Engineering a minibinder against a Saganbacteria nuclease domain protein

The target is a Phage-Barnase-EndoU-ColicinE5/D-RelE like nuclease 2 domain-containing protein from Saganbacteria, possibly represented here by a single domain. Its binding site combines a charged helical stretch, exposed aromatic side chains and a loop carrying both acidic and basic residues.

Target sequence: MVKHYKTVFGEKIYLTDDNWRHVVERHPEVETYLSKIEEVLKLPDFVKLSRRDSSVHLYYKFYHEVYKGKYILVVVNNSKKYISTIFITDKIKLGETIWIKK

Starting minibinder, 94 residues: GFNISKSLLPPGAKAKLPIGDPEELPNGNYEVSVNAYVVVRGEVVYYEKRTYEGESLEEILEMVQDDVEIPSNFRKVLVYDPDIEQYLLFIEPQ

Here is the predicted structure of the unmutated complex.
Amino acid sequence: MVKHYKTVFGEKIYLTDDNWRHVVERHPEVETYLSKIEEVLKLPDFVKLSRRDSSVHLYYKFYHEVYKGKYILVVVNNSKKYISTIFITDKIKLGETIWIKK
Amino acid sequence: GFNISKSLLPPGAKAKLPIGDPEELPNGNYEVSVNAYVVVRGEVVYYEKRTYEGESLEEILEMVQDDVEIPSNFRKVLVYDPDIEQYLLFIEPQ
Repeated sequence: MVKHYKTVFGEKIYLTDDNWRHVVERHPEVETYLSKIEEVLKLPDFVKLSRRDSSVHLYYKFYHEVYKGKYILVVVNNSKKYISTIFITDKIKLGETIWIKK
Repeated sequence: GFNISKSLLPPGAKAKLPIGDPEELPNGNYEVSVNAYVVVRGEVVYYEKRTYEGESLEEILEMVQDDVEIPSNFRKVLVYDPDIEQYLLFIEPQ
């Protein structure tokens, strides 16, 4: 099965069940937030380019109910249009901001 | 420190401690936030956050590993995740 999401840029990106299983294996604390992925991609607080690979977009959104206040980070391979990983973090990586809510 | 006791680790439990990026302090030391999660059947049943201060990330990684208490039939596994550029400490059965 494949889920599709539309980003704030209007891009269509996908997440497969196998890909989701790999994410949860590495980041089990993310599993209960599958339903948040849509909101993070459509209504992020900001989006950054990865310093390592500019085809990789980093979507951040803050949630104070997530583990006493954390960002949910959705990592998108924008050239291949898939979600590569999801992580919950207190810290924002350095990098060029390509979109910001305001 | 973190005490990940046997009662927190029923069969199928997954314990993970992401080790955050160092932030430089005015005194020249670094501060790192460490989160601890225990997940059972897809739900986080335990969460705690602690901060550590040291002269380098390498020193802090050692401090965190020394500070985490686990049951004797478990081991600590430190992994670097290149996709998120962070260290993750897993607690796994031996």

The binder engages this site mainly through its strands. Its Lys14, Lys16, Tyr37, Val39 and Val44 gather around target Pro28 and Glu29, while its Pro18, Ile84, Gln86 and Leu88 lie against target Phe87. Binder Asp21, Glu23 and Lys49 form salt bridges with target Lys93, Lys91 and Asp90, respectively.

All structures and changes in binding described here are computed, not measured. Each trial edits the current lead, meaning the best design so far, and is compared with it.

1. The edit p.Lys14Arg, in strand 1, is predicted to be advantageous. Lysine rests against target Pro28, and arginine keeps that contact while adding a hydrogen bond to the backbone of target Glu25. Its longer reach and broad guanidinium group probably bring a donor within range of the helix backbone. This variant becomes the current lead.

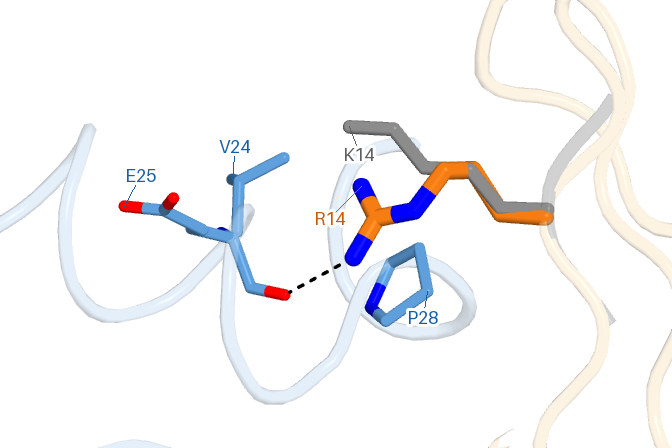
The p.Lys14Arg edit beside target Val24, Glu25 and Pro28, with the old side chain in gray, the new one in orange and target residues in blue. Each close-up shows one of several predicted models, with close polar atoms joined by dashes; some don't hold up in repeat predictions, and the text doesn't count them.

2. In strand 3, p.Asn35His is predicted to be tolerated, leaving the ranking about the same. In the current lead, Asn35 only grazes target Lys70 and Asp90, whereas histidine forms a hydrogen bond to that aspartate. A surface hydrogen bond competes with water, which may explain why it brings no clear benefit. The edit is not kept.

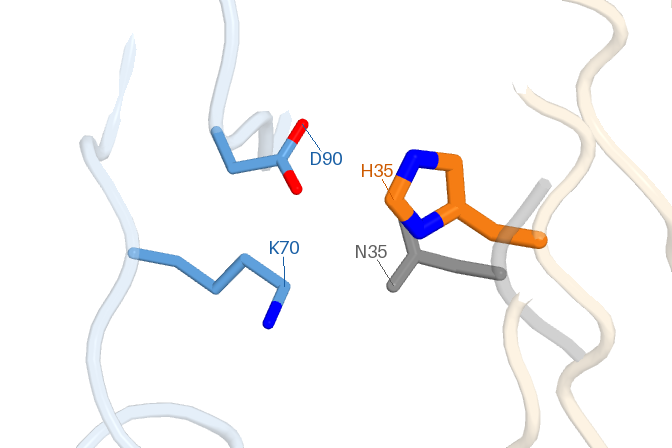
The p.Asn35His edit beside target Lys70 and Asp90.

3. With p.Ser33Asp/p.Leu88Ile, in strands 3 and 6, the modelled interface deteriorates sharply. Binder Ser33 hardly reaches the target; aspartate gains a salt bridge with target Lys91 but sits near the like charge of target Asp90. Meanwhile, isoleucine gives up the leucine's packing on target Arg26 and only brushes target His27, and binder Arg14 loses its hydrogen bond. Repulsion, poorer packing or both could be responsible.

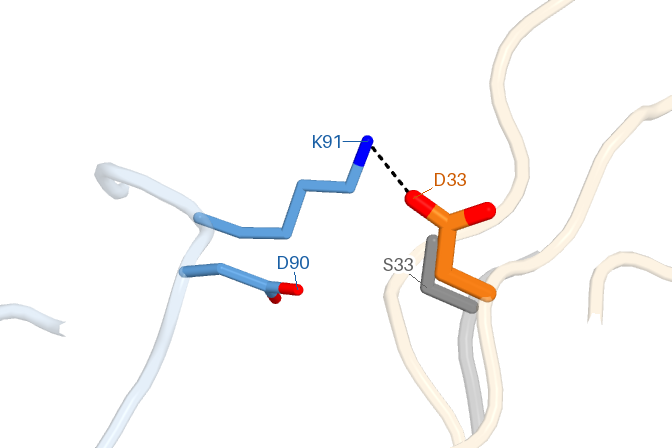
The p.Ser33Asp edit with target Asp90 and Lys91.

4. The pair p.Lys49Arg/p.Phe90Leu, in strands 4 and 6, gives a large predicted loss. In the current lead, Lys49 pairs with target Asp90 and Phe90 lies against target Arg26. The variant cannot be placed reliably on the target, so its contacts are unknown. The edits preserve charge and hydrophobic character, suggesting that shape matters at one or both positions.

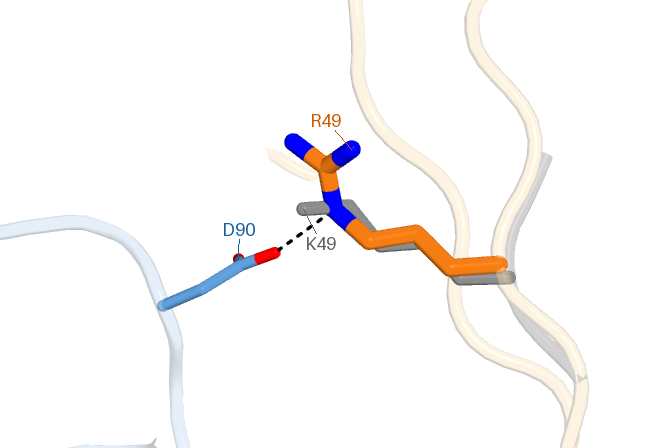
The p.Lys49Arg edit with target Asp90.

5. A variant carrying p.Val44Leu, in strand 4, ranks far lower. Valine fits against both Glu29 and Tyr67 of the target, but leucine retains only the tyrosine contact. Binder Tyr47 also loses its packing on target Tyr67. The site appears to suit a compact, beta-branched residue, a type that also favors strand conformation.

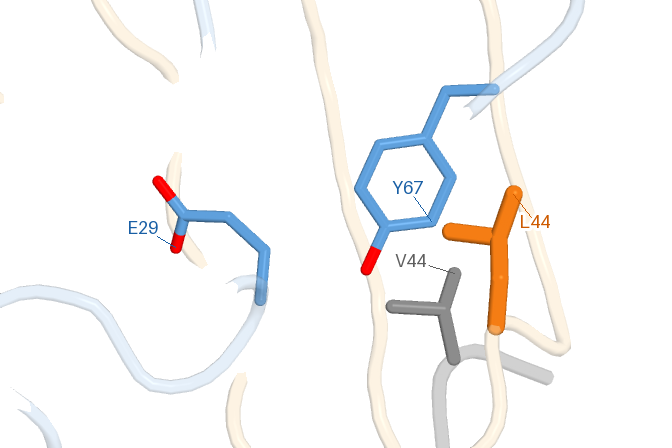
The p.Val44Leu edit beside target Glu29 and Tyr67.

6. Combining strand 3 and loop edits, p.Val39His/p.Ile84His is predicted to be severely damaging. Binder His39 keeps the valine's contact with target Pro28 but loses target Glu29. Binder His84 still meets target Phe87 and gains a hydrogen bond to target Thr89, but the backbone bond to target Lys93 disappears. Packing by binder Lys16, Pro18 and Asp21 suffers too. Polar rings may fit these aliphatic positions poorly, although neither edit is tested alone.

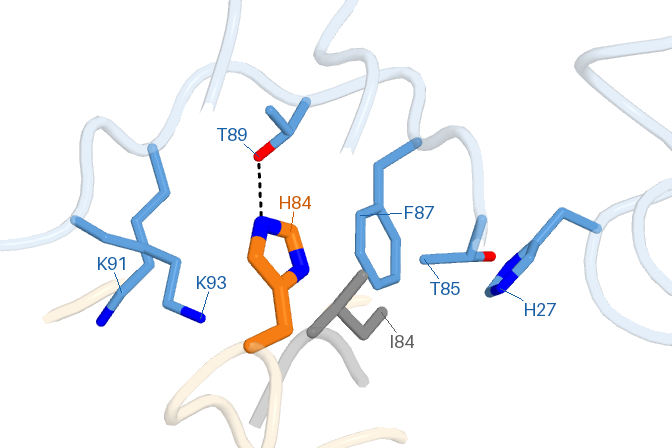
The p.Ile84His edit among target residues including Phe87, Thr89 and Lys93.

7. After p.Tyr47Phe, in strand 4, the design is predicted to bind more weakly. Tyrosine lies against target Tyr67, Lys68 and Lys70 and forms a hydrogen bond to the last of these. Phenylalanine retains only the packing on target Lys70. The hydroxyl therefore seems both to supply a polar contact and to position the ring.

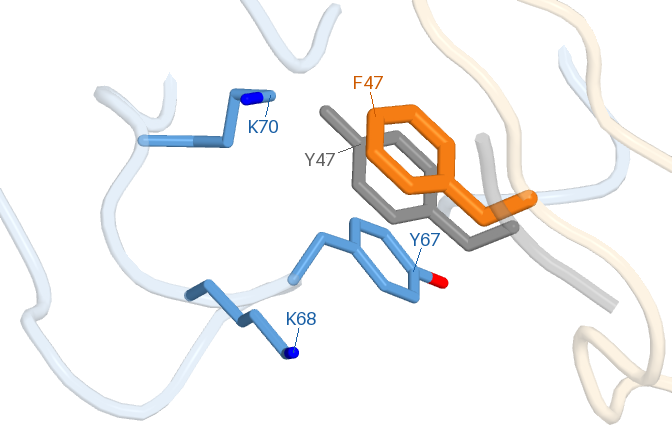
The p.Tyr47Phe edit with target Tyr67, Lys68 and Lys70.

8. The strand 4 edit p.Val44Arg produces a large predicted loss. Valine's neighbors are target Glu29 and Tyr67, so a positive charge might seem complementary, yet no dependable model of the complex emerges. Taken with the leucine result, this suggests that there is little room for a longer side chain, whether charged or hydrophobic.

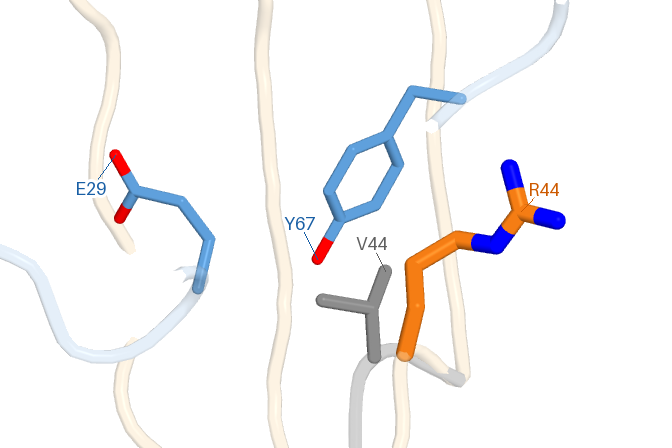
The p.Val44Arg edit beside target Glu29 and Tyr67.

9. With p.Lys16Asp/p.Val39Lys, in strands 1 and 3, the design ranks far lower. Binder Lys16 normally forms hydrogen bonds to target His27 and the backbone of target Arg26, plus a salt bridge with target Glu29. Binder Val39 covers target Pro28 and Glu29. The variant's placement is too uncertain to show new contacts. An aspartate facing the glutamate would plausibly be repelled, but the loss of valine may also contribute.

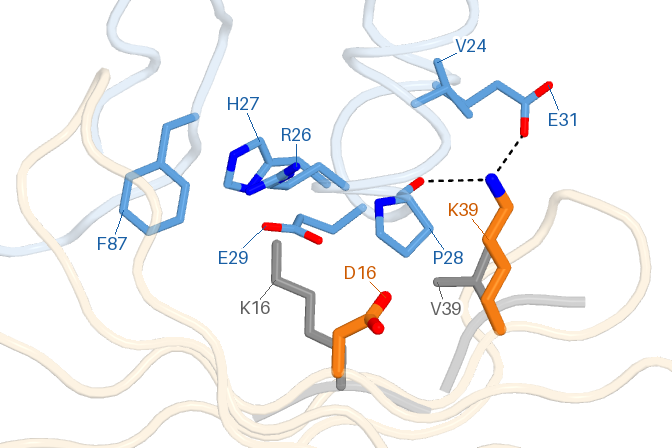
The p.Lys16Asp/p.Val39Lys edits near target residues including Arg26, His27, Pro28 and Glu29.

10. The pair p.Gly42Ser/p.Tyr47Phe, in a loop and strand 4, is predicted to be damaging. Glycine scarcely meets target Glu31 and Thr32, while serine packs against that glutamate and hydrogen-bonds to it. Phenylalanine again keeps only its packing on target Lys70, and binder Pro82 loses its backbone bond to target Arg52. Since p.Tyr47Phe alone also ranks lower, the serine apparently fails to compensate.

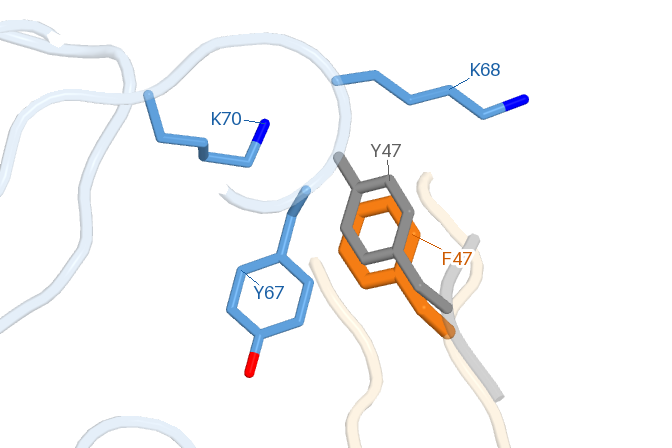
The p.Tyr47Phe edit beside target Tyr67, Lys68 and Lys70.

11. When p.Asp21Arg reverses a loop charge, the modelled interface deteriorates. Arginine still touches target Lys93 and finds a hydrogen bond to the backbone of target Ile92, but the aspartate's salt bridge with the lysine is gone. Binder Ile84 and Glu85 also lose their backbone bonds to that lysine. The acid may help hold this target loop in place for other contacts.

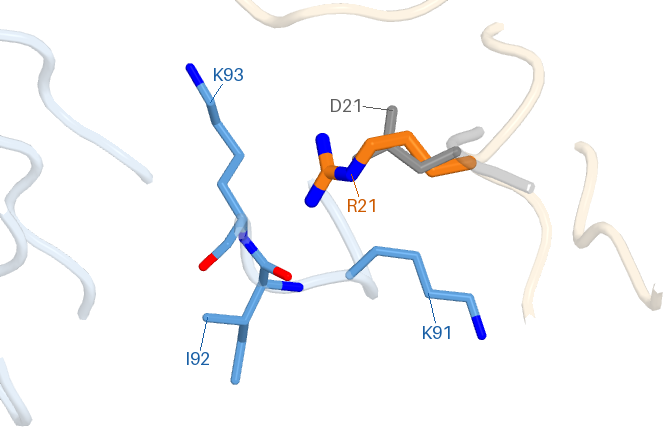
The p.Asp21Arg edit with target Lys91, Ile92 and Lys93.

12. The combination p.Asn35His/p.Asn73Asp, in strand 3 and a loop, yields a predicted gain. Histidine again turns a glancing contact into a hydrogen bond with target Asp90, while binder position 73 has no persistent target contact before or after. Binder Gln86 gains a hydrogen bond to target Lys93 as binder Glu85 loses its own, and binder Leu88 shifts from target Arg26 to His27. Because p.Asn35His alone is neutral, Asp73 probably contributes indirectly, by itself or with the histidine. Both edits join Arg14 in the current lead.

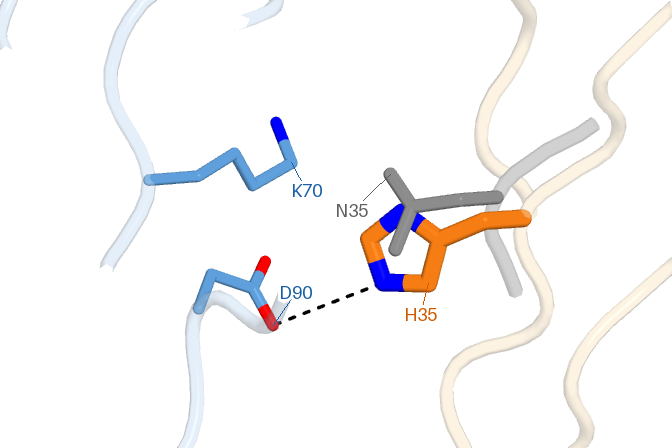
The p.Asn35His edit with target Lys70 and Asp90.

13. The loop edit p.Val68Ala ranks far lower. Neither side chain makes lasting contact with the target, yet packing is lost between binder Arg14, Val39 and Leu88 and target Pro28, Glu29 and His27, respectively. Binder Lys16 does pick up target Pro28. Valine may support the binder's own fold, although the contacts do not establish a cause.

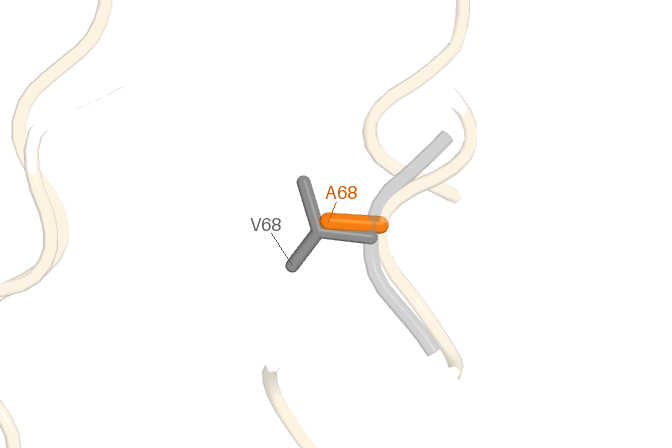
The p.Val68Ala edit, with no target residue near enough to be drawn.

14. With p.Arg14His, in strand 1, the design is predicted to bind much more weakly. Histidine preserves the packing on target Pro28 but loses the hydrogen bond to the backbone of target Glu25. Contacts regained by binder Glu85 and Leu88 do not offset this. Of lysine, arginine and histidine, only arginine makes that bond, consistent with a need for a long donor.

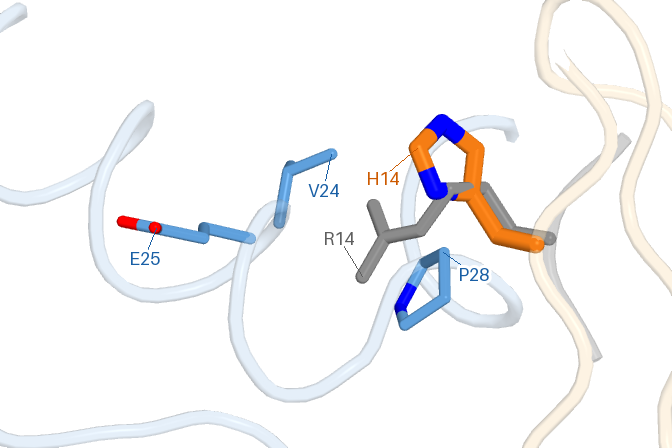
The p.Arg14His edit beside target Val24, Glu25 and Pro28.

15. In strand 5 and the following loop, p.Asp81Ser/p.Ile84Leu brings a large predicted loss. In the current lead, Asp81 hydrogen-bonds to target His27, while Ile84 rests on target Phe87 and bonds through its backbone to target Lys93. The variant has no trustworthy bound arrangement. Removing the carboxylate or moving the aliphatic branch could each unsettle this region, and the trial cannot separate them.

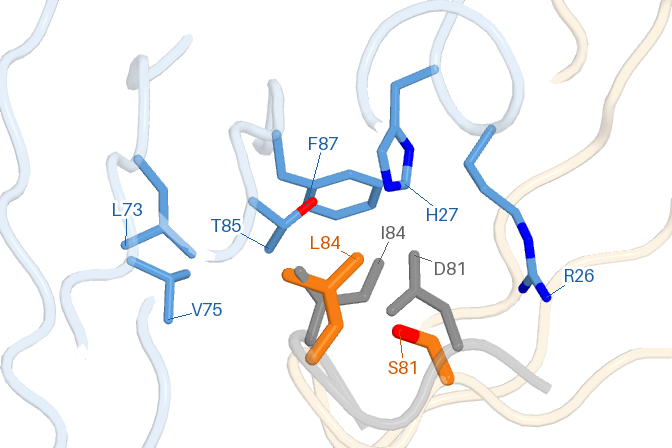
The p.Asp81Ser/p.Ile84Leu edits near target residues including Arg26, His27 and Phe87.

16. On introducing p.Pro18Asn into strand 1, the modelled interface improves greatly. Asparagine maintains the proline's contact with target Phe87 and adds a hydrogen bond to target Glu29, while binder Lys16 gains packing on target Pro28. A small amide seems well suited to this boundary between aromatic and acidic surface, and removing proline may also relax the strand. The edit is carried into the current lead.

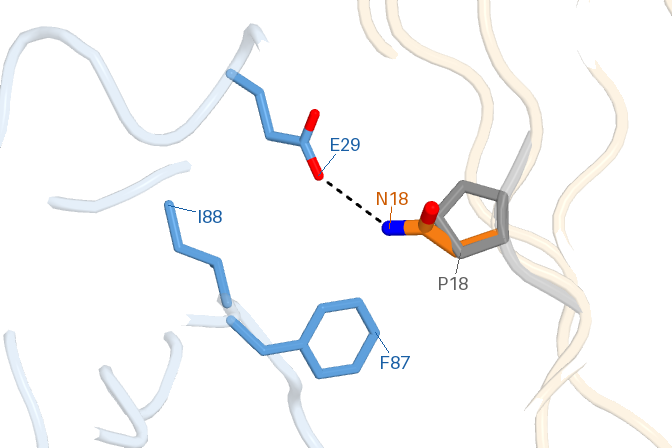
The p.Pro18Asn edit with target Glu29, Phe87 and Ile88.

17. The strand 5 edit p.Asp81Leu is predicted to be damaging. Leucine exchanges the hydrogen bond to target His27 for packing on target Arg26. Binder Gln86 loses its bond to target Lys93 and binder Leu88 leaves target His27, although binder Tyr47 and Glu85 recover contacts. An acid probably complements the target's arginine and histidine better than a hydrocarbon does.

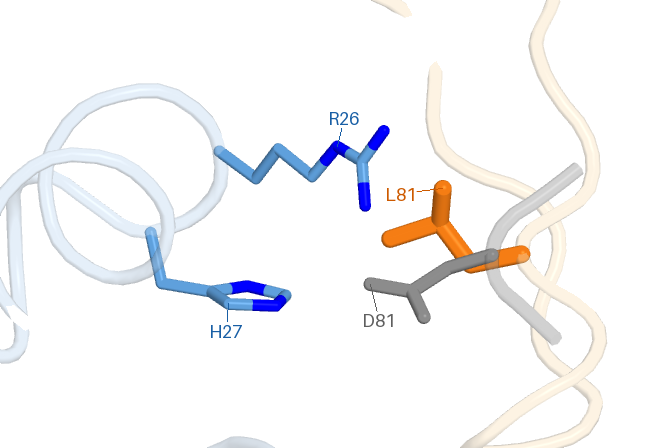
The p.Asp81Leu edit beside target Arg26 and His27.

18. In strand 6, p.Glu85Gln is predicted to be tolerated, with essentially no change in rank. Glutamine stays against target Arg52 but gives up the glutamate's salt bridge, suggesting that this charge pair adds little. The current lead stands.

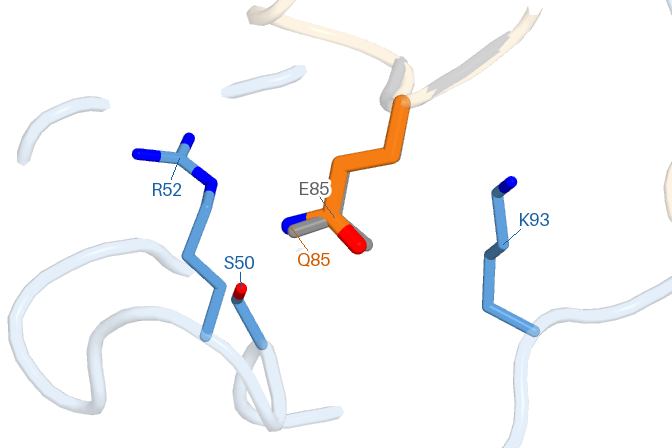
The p.Glu85Gln edit with target Ser50, Arg52 and Lys93.

The best design overall carries p.Lys14Arg/p.Pro18Asn/p.Asn35His/p.Asn73Asp. It ranks far higher than the starting design, and its interface is predicted with confidence.

Final sequence: GFNISKSLLPPGARAKLNIGDPEELPNGNYEVSVHAYVVVRGEVVYYEKRTYEGESLEEILEMVQDDVEIPSDFRKVLVYDPDIEQYLLFIEPQ

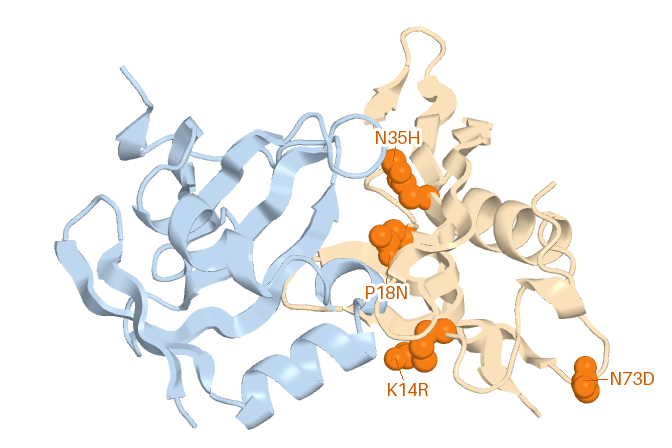
The final complex, with the target in pale blue, the binder in pale orange and side chains that differ from the start as orange spheres.

Against the target stretch from Glu25 to Glu29, the predictions favor hydrogen-bond donors on binder strand 1: a long arginine at position 14, the retained lysine at 16 and a small amide at 18. Beside them, binder Tyr37, Val39 and Val44 cover target Pro28, Glu29 and Tyr67, with the clearest evidence for a compact side chain at 44. Binder Tyr47 is favored with its hydroxyl intact for target Lys70, and binder Asp81 as a polar partner for target His27.

At the target loop from Asp90 to Lys93, the preferred model matches charges, with acids at binder positions 21 and 23 and lysine at 49, although only position 21 is tested alone. Binder His35 is favored in company with Asp73. Binder Ile84, Leu88 and Phe90 supply hydrophobic packing on target Phe87, His27 and Arg26, but the case for keeping each rests on paired edits.

The predictions argue against lengthening binder Val44, shortening Arg14, reversing the charge of Asp21 or making Asp81 hydrophobic. They also discourage trimming binder Val68, even though it lies outside the contact surface. Above all, they favor new polar contacts that preserve the packing already made at that position.